The target is a DUF4369 domain-containing protein from Cytophagia.

Target sequence: MATFSVNKIPLNIFLLMLLAGACKLDRKKEVDRNRFSFKAYADTRTFFQNVRMIYYDREQIGDGMVIAFRFKARPKDTLQFHLQPTIVLNQQTDDALLFLEATQTYDSVNLIIDGQSYLLKDRNRENILEFATIIYEAIMAEKTINLNNQQQLLFQNEDQKENFRKVMSDYYRLTRIF

Starting minibinder: SASTLSPDELFALLDKAQKAVAKLKKKNGGGSDPTPDQVEQAVRPLVQEARDDNPDMSEEEFEQWVQFIARMARGQ

Modelled complex:
């Protein structure tokens, strides 16, 4: 009588488990400000282009060396105030910049998170990245984020939070902040 | 060509553009956003100033920067 041995996990299932683990690594709850950077690298750019770029609309600027990436699933309704990070990559210089676009014009944005006020007013690259990172960490900590100037939630649903998180994670990976 | 705005030039330009848009919003009584055409008209001379410092910028690239900065200053 033949005996059966239990087969080991097939290679393709093992690879899928590794990929699922790698996806979990992009969900860090805290971002080290000492690692803040505005430069991409050849390997991180290649990963973004091959794995993540399909989720973005592209706007080419100049001779095609500067590309703005906007998340396809971003909120576009102009009847409510929405913030969305936009990644701008200069492929010649490897400058990787983050902007916060909104569905309504703004001079400043004031958020209330756990009773603390956070203001974005001077929109230089350091202030934008810090402000966007405060939002990212609040999402990861499952904190409520209120717009003080509109007395409303910044995010209306979990999909909007996840979309914001994904763009920030893509930027952090692109710049080796993660 | 490599006639791309540097990060410092880009953020300085955006700061000027956002201030120009805020000024337009005050002219409208503060109750409505400026139209895309109003924003473009306000932004175009600011981008031209940046172009003067970057003489290799083509007319096509200039127009693309005008549209990008105008969109970023509107926030849309």
């Amino acid at each position: 009588m033949a005996t059966f041995s239990v087969n080991k996990i097939p290679l393709n299932i093992f690879l899928l488990m590794l990929l699922a683990g790698a996806c979990k690594l992009d969900r860090k709850k805290e971002v080290d400000r000492n690692r803040f950077s505005f430069k991409a690298y050849a390997d991180t750019r290649t990963f973004f282009q091959n794995v993540r770029m399909i989720y973005y609309d592209r706007e080419q600027i100049g001779d095609g060396m500067v590309i703005a990436f906007r998340f396809k699933a971003r909120p576009k309704d102009t009847l409510q105030f929405h913030l969305q990070p936009t990644i701008v990559l200069n492929q010649q210089t490897d400058d990787a910049l983050l902007f916060l676009e909104a569905t309504q014009t703004y001079d400043s944005v004031n958020l209330i998170i756990d009773g603390q006020s956070y203001l974005l007013k001077d929109r230089n690259r350091e202030n934008i990245l810090e402000f966007a990172t405060i939002i990212y960490e609040a999402i990861m900590a499952e904190k409520t984020i209120n717009l003080n100037n509109q007395q409303q939630l910044l995010f209306q649903n979990e999909d909007q939070k996840e979309n914001f998180r994904k763009v920030m994670s893509d930027y952090y990976r692109l710049t080796r902040i993660f | 060509s490599a006639s791309t705005l540097s990060p410092d030039e880009l953020f300085a330009l955006l700061d000027k553009a956002q201030k120009a848009v805020a000024k337009l919003k005050k002219k409208n009584g503060g109750g409505s956003d400026p139209t895309p055409d109003q924003v473009e008209q306000a932004v175009r001379p600011l981008v031209q100033e940046a172009r003067d410092d970057n003489p290799d910028m083509s007319e096509e690239e200039f127009e693309q920067w005008v549209q990008f900065i105008a969109r970023m200053a509107r926030g849309q």

The structures and binding effects below may be plausible, but all are computed rather than measured.

## Variant 1: Q18G and R74K

Binder Q18, in helix 1, rests against and hydrogen-bonds to target R123. Binder R74, in helix 3, bonds through its backbone to target T105. The takeaway for this pair: predicted binding improves.

G18 only grazes the target, K74 lies against T105, and binder A22 gains contact with target D107. Removing the glutamine may let helix 1 settle differently, though neither mutation is tested alone. Both enter the template, the best design so far.

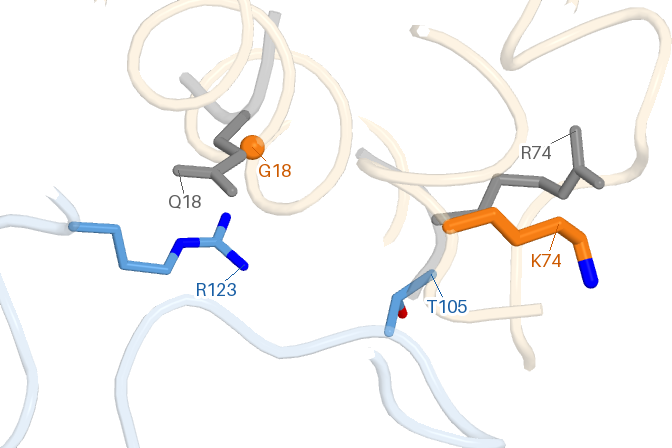
R74K and Q18G near target T105 and R123, with old side chains gray, new ones orange and target residues blue. These views use one predicted model apiece and draw its polar contacts as dashes; a bond that most other predictions lack is treated as absent in the text.

## Variant 2: E61N and F68E

In helix 3, E61 sits near the like-charged target D63, while F68 nestles against target E59, I61, A68 and V88. This variant's predicted grip is far looser than before.

No reliable pose emerges. Putting a carboxylate on a largely hydrophobic patch beside E59 is probably costly, but E61N may contribute too. The template stays.

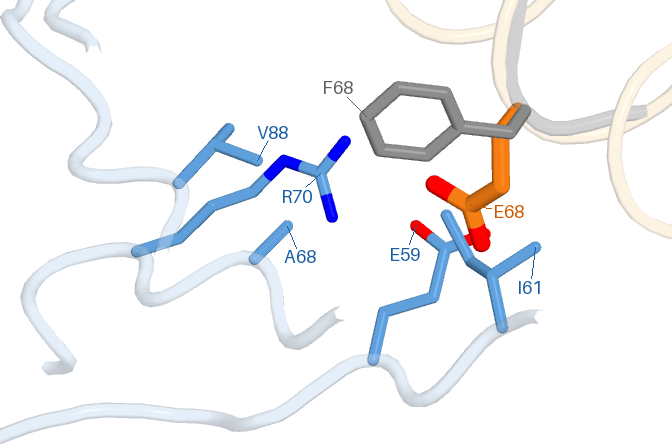
F68E, with the variant overlaid on the earlier pose, near target E59, I61, A68 and V88.

## Variant 3: Q76S

The binder's C-terminal Q76 only brushes target R70, E101 and A102. Predicted binding stays about where it was with Q76S.

S76 makes a backbone-to-backbone hydrogen bond with A102, which needs no particular side chain. The template keeps glutamine.

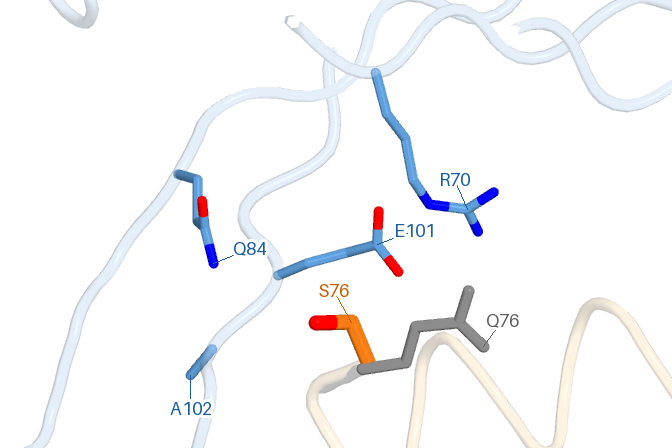
Q76S beside target R70, E101 and A102.

## Variant 4: Q64R

Q64, in helix 3, hydrogen-bonds to the backbone of target G62. Set against the template, Q64R is predicted to be the superior binder.

Arginine keeps that bond, while binder E61 gains contact with target D63, and binder W65 with G62. A long, positive side chain plausibly suits this acidic loop, although no salt bridge appears. Q64R is carried forward.

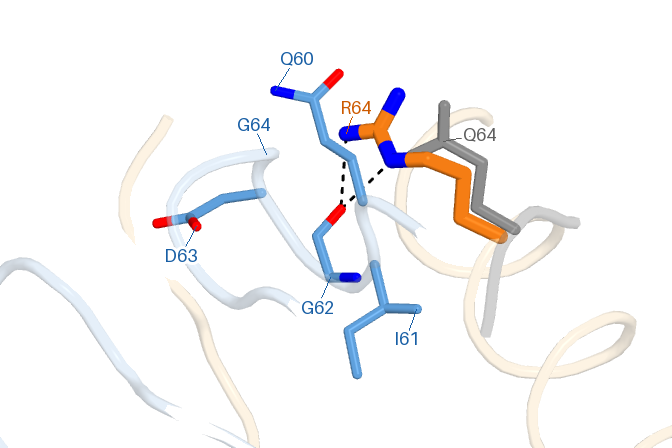
Q64R at the target loop around G62 and D63.

## Variant 5: F11R

F11, in helix 1, sits among target L97, F99, N124, R125 and I128. The takeaway for F11R: predicted binding deteriorates sharply.

The variant cannot be placed with confidence. Arginine likely fails to replace the ring's hydrophobic packing, and it brings positive charge toward R125. F11 stays.

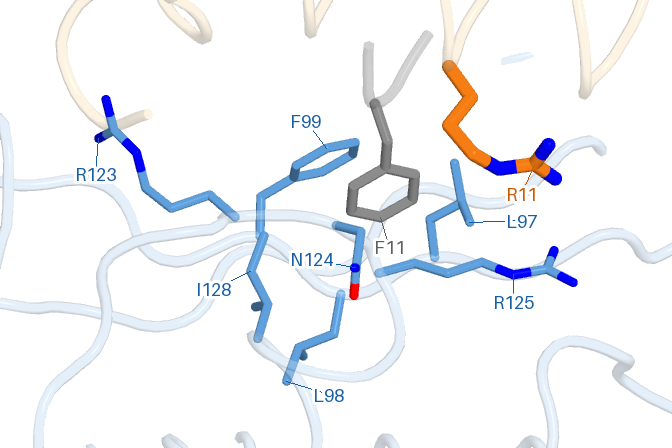
F11R among target L97, F99, R125 and I128.

## Variant 6: E61N

Binder E61 now rests against target G62 and D63. With E61N alone, the modelled grip is looser than before.

Asparagine keeps both contacts, and others appear, including a bond from binder D33 to target T105. The contacts don't explain the decline, but removing an acid near D63 brings no net benefit here. E61 stays.

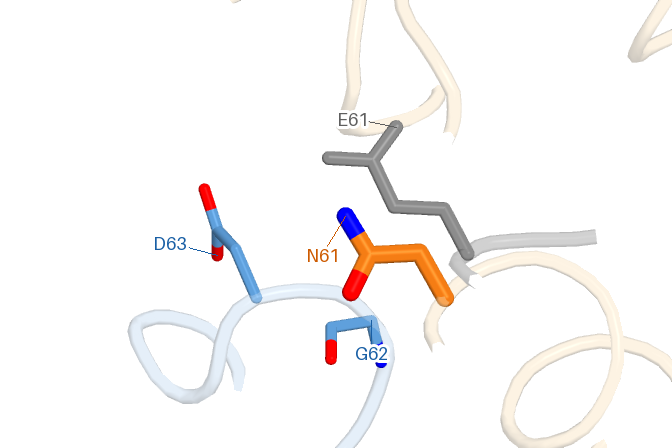
E61N next to target G62 and D63.

## Variant 7: T4E and K74Y

T4, in the binder's N-terminal loop, skims target D63, V66 and N90, while K74 now lightly contacts target Q104 and T105. With these mutations, predicted binding goes down.

E4 lies against G62, D63 and V66 and bonds to the D63 backbone, but also brings two negative charges together. Y74 remains peripheral. Repulsion could outweigh the added contact, though either mutation may be responsible. Neither is kept.

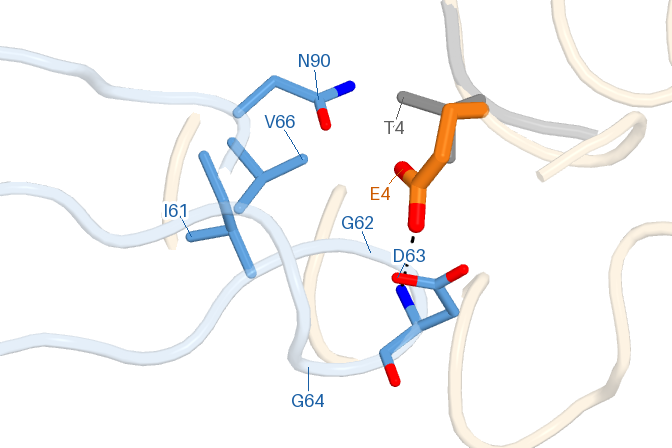
T4E near target G62, D63 and V66.

## Variant 8: F11Q

This mutation replaces the helix 1 ring that contacts target L97, F99, N124, R125 and I128. Compared with the template, F11Q is predicted to bind far more weakly.

Q11 still reaches F99, N124 and R125, and bonds to the R125 backbone, but loses L97 and I128. Since neutral glutamine and charged arginine both fare badly, lost hydrophobic packing is the likely common cause. The template is unchanged.

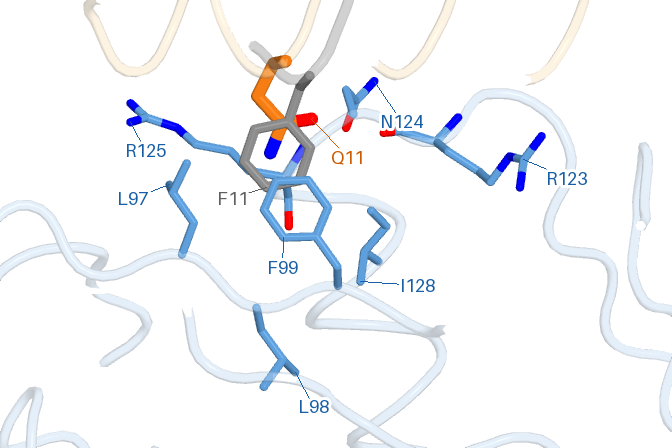
F11Q among target L97, F99, N124, R125 and I128.

## Variant 9: K25I

K25, in helix 1, just reaches target Q104 and T105. The takeaway for K25I: computed binding deteriorates.

Isoleucine settles against T105 and binder D33 bonds to that residue's backbone, but binder V21 loses T105 and F11 loses target I128. The branched side chain may shift the helix, trading established contacts for local ones. K25 stays.

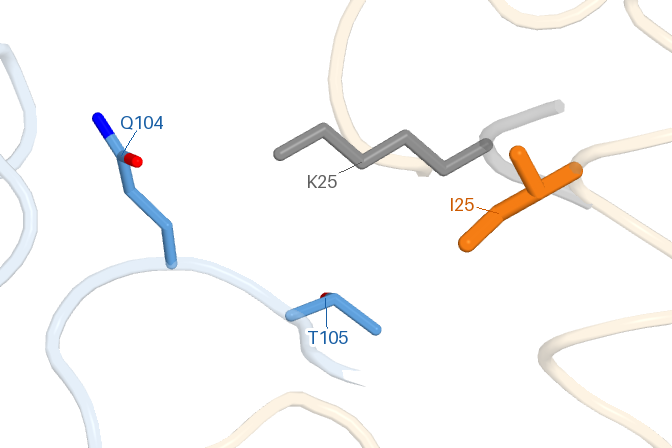
K25I beside target Q104 and T105.

## Variant 10: F68L

Binder F68 leans on target I61 and A68 in the current template. The F68L variant's predicted grip is much looser than before.

There is no dependable pose to inspect. Leucine is also hydrophobic, so this isolated mutation suggests that the ring's size or flat shape matters. F68 is retained.

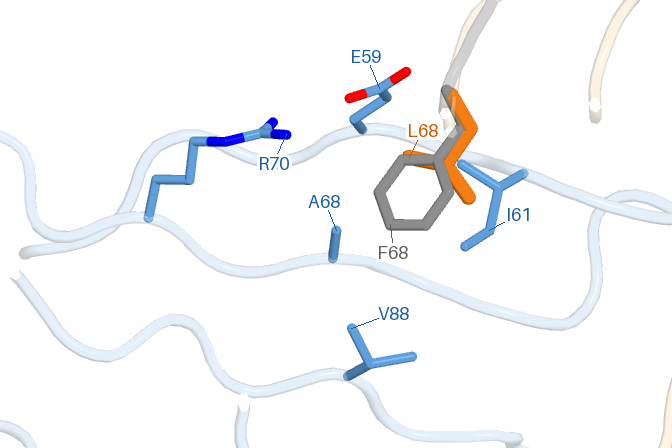
F68L, with the variant overlaid on the earlier pose, near target I61, A68 and V88.

## Variant 11: S1M and F68Q

The binder's N-terminal S1 has no stable target contact, while F68 covers target I61 and A68. For this pair, predicted binding drops steeply.

Again the placement is uncertain. S1M cannot be cleared, but losing the ring is the likelier cause, given the glutamate and leucine results. Both mutations are dropped.

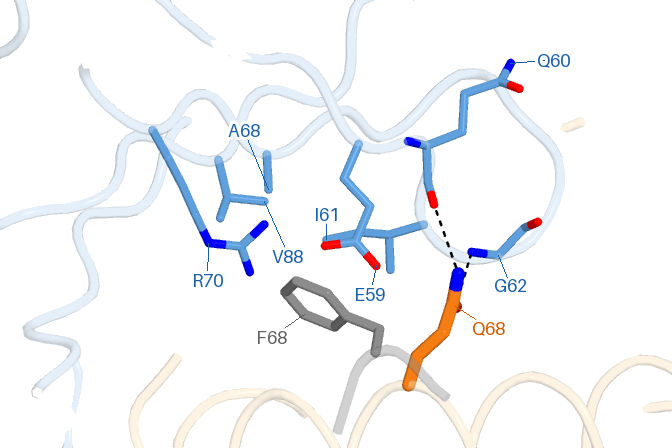
F68Q near target E59, I61, A68 and V88.

## Variant 12: K25R and Q76I

Binder K25 grazes target Q104 and T105, and Q76 grazes target T78 and E101 through T103. Set against the template, this variant's predicted binding is about indistinguishable.

R25 contacts and hydrogen-bonds to T105 and forms a salt bridge with target D107. The I76 backbone bonds to target R123. These exposed interactions may only repay the water they displace, or the mutations may offset each other. The template stays.

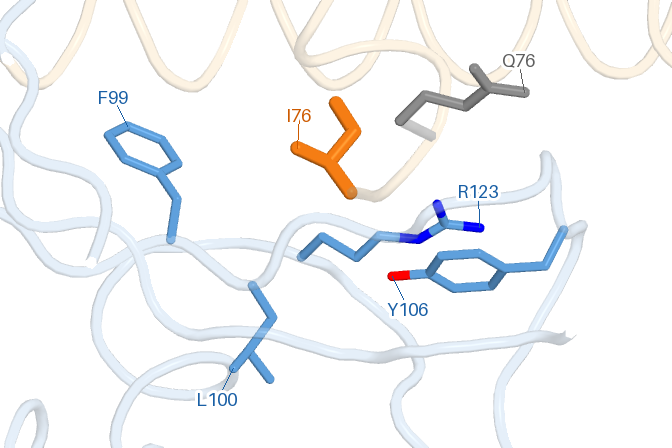
Q76I, with the old binder overlaid on the new pose, near target F99, Y106 and R123.

## Variant 13: A22I and R64W

A22, in helix 1, touches target D107, and binder R64 bonds to the backbone of target G62. The takeaway here: predicted binding deteriorates badly.

I22 spreads over target T105, Y106 and D107. W64 lies against target I61 and G62 without the hydrogen bond, and the E61 and W65 contacts gained with Q64R disappear. Disrupting that loop interface is a plausible cause, though crowding by I22 could contribute. Neither is kept.

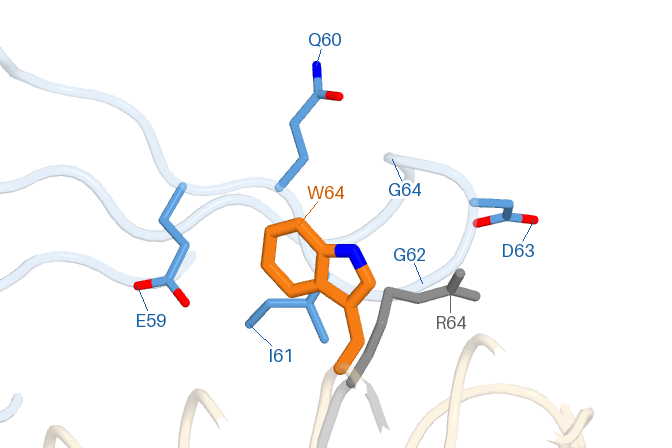
R64W beside target I61, G62 and D63.

## Variant 14: V21A and D33N

V21, in helix 1, rests on target T105, while D33, in a binder loop, only brushes target T103, Q104 and T105. This variant's predicted grip is tighter than before.

A21 nearly lets go of T105. N33 lies against Q104 and hydrogen-bonds to the T103 and T105 backbones, and binder K25 also bonds to the T105 backbone. Unlike aspartate, asparagine can donate bonds to backbone carbonyls, and alanine may make room. Their separate effects are unknown, and both join the template.

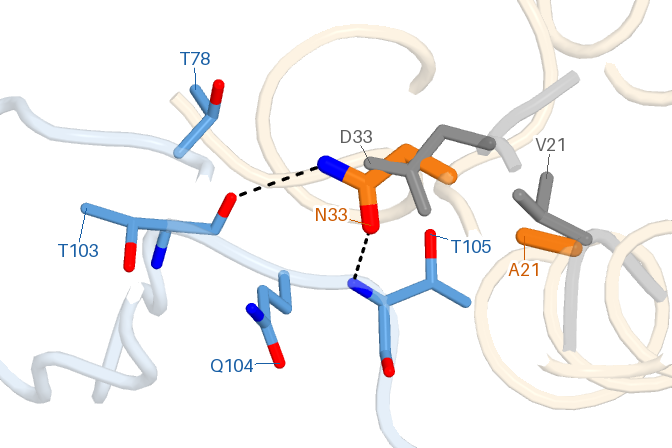
D33N and V21A around target T103, Q104 and T105.

## Variant 15: A2S

A2, near the binder's N-terminus, makes glancing contact with target D63 and Q92. With A2S, predicted binding stays essentially put.

Serine skims the same residues, its hydroxyl apparently finding no steady partner. The template keeps alanine.

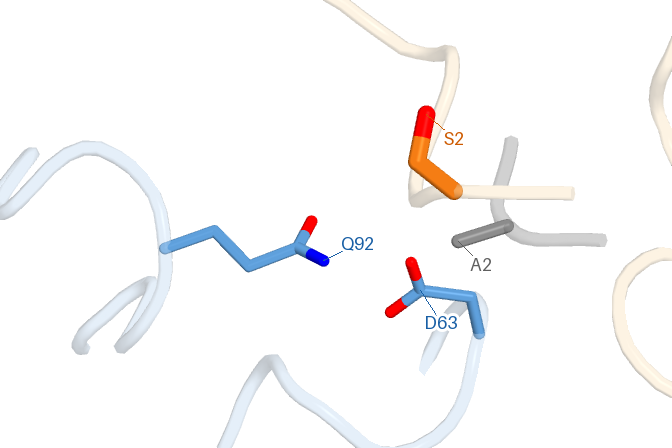
A2S near target D63 and Q92.

## What this target wants

The best design is variant 14, which carries Q18G, V21A, D33N, Q64R and R74K and is predicted to bind far better than the start.

Final sequence: SASTLSPDELFALLDKAGKAAAKLKKKNGGGSNPTPDQVEQAVRPLVQEARDDNPDMSEEEFERWVQFIARMAKGQ

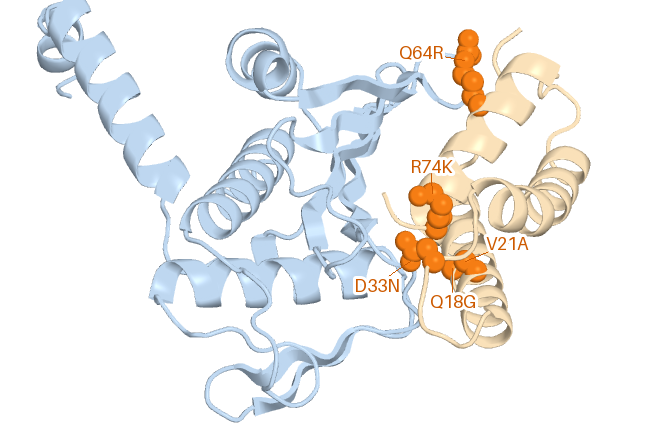
The final complex, with the target pale blue, the binder pale orange and side chains that differ from the start as orange spheres.

The predictions favor keeping two aromatic anchors: binder F11 against target L97, F99 and I128, and binder F68 against target I61 and A68. Binder P7, L10, L14 and M72 add hydrophobic packing around target L97 and F99, and binder R71 forms a salt bridge with target E59, though none of these is tested by mutation.

At the target's loops, the predictions favor polar side chains that can reach backbone atoms: R64 at target G62, with E61 retained nearby, and N33 and K25 along target T103 to T105. Small residues at binder positions 18 and 21 and lysine at 74 belong to successful pairs, so their individual value is uncertain. Positions 2 and 76 appear tolerant of the substitutions tried.

The main things to avoid are polar replacements for either anchor and even leucine at 68. Isoleucine at 25 is also disfavored, as, less certainly, are extra bulk at 22 or 64 and an added acid near target D63. New contacts alone are a poor guide, since several variants gain them with no improvement in predicted binding.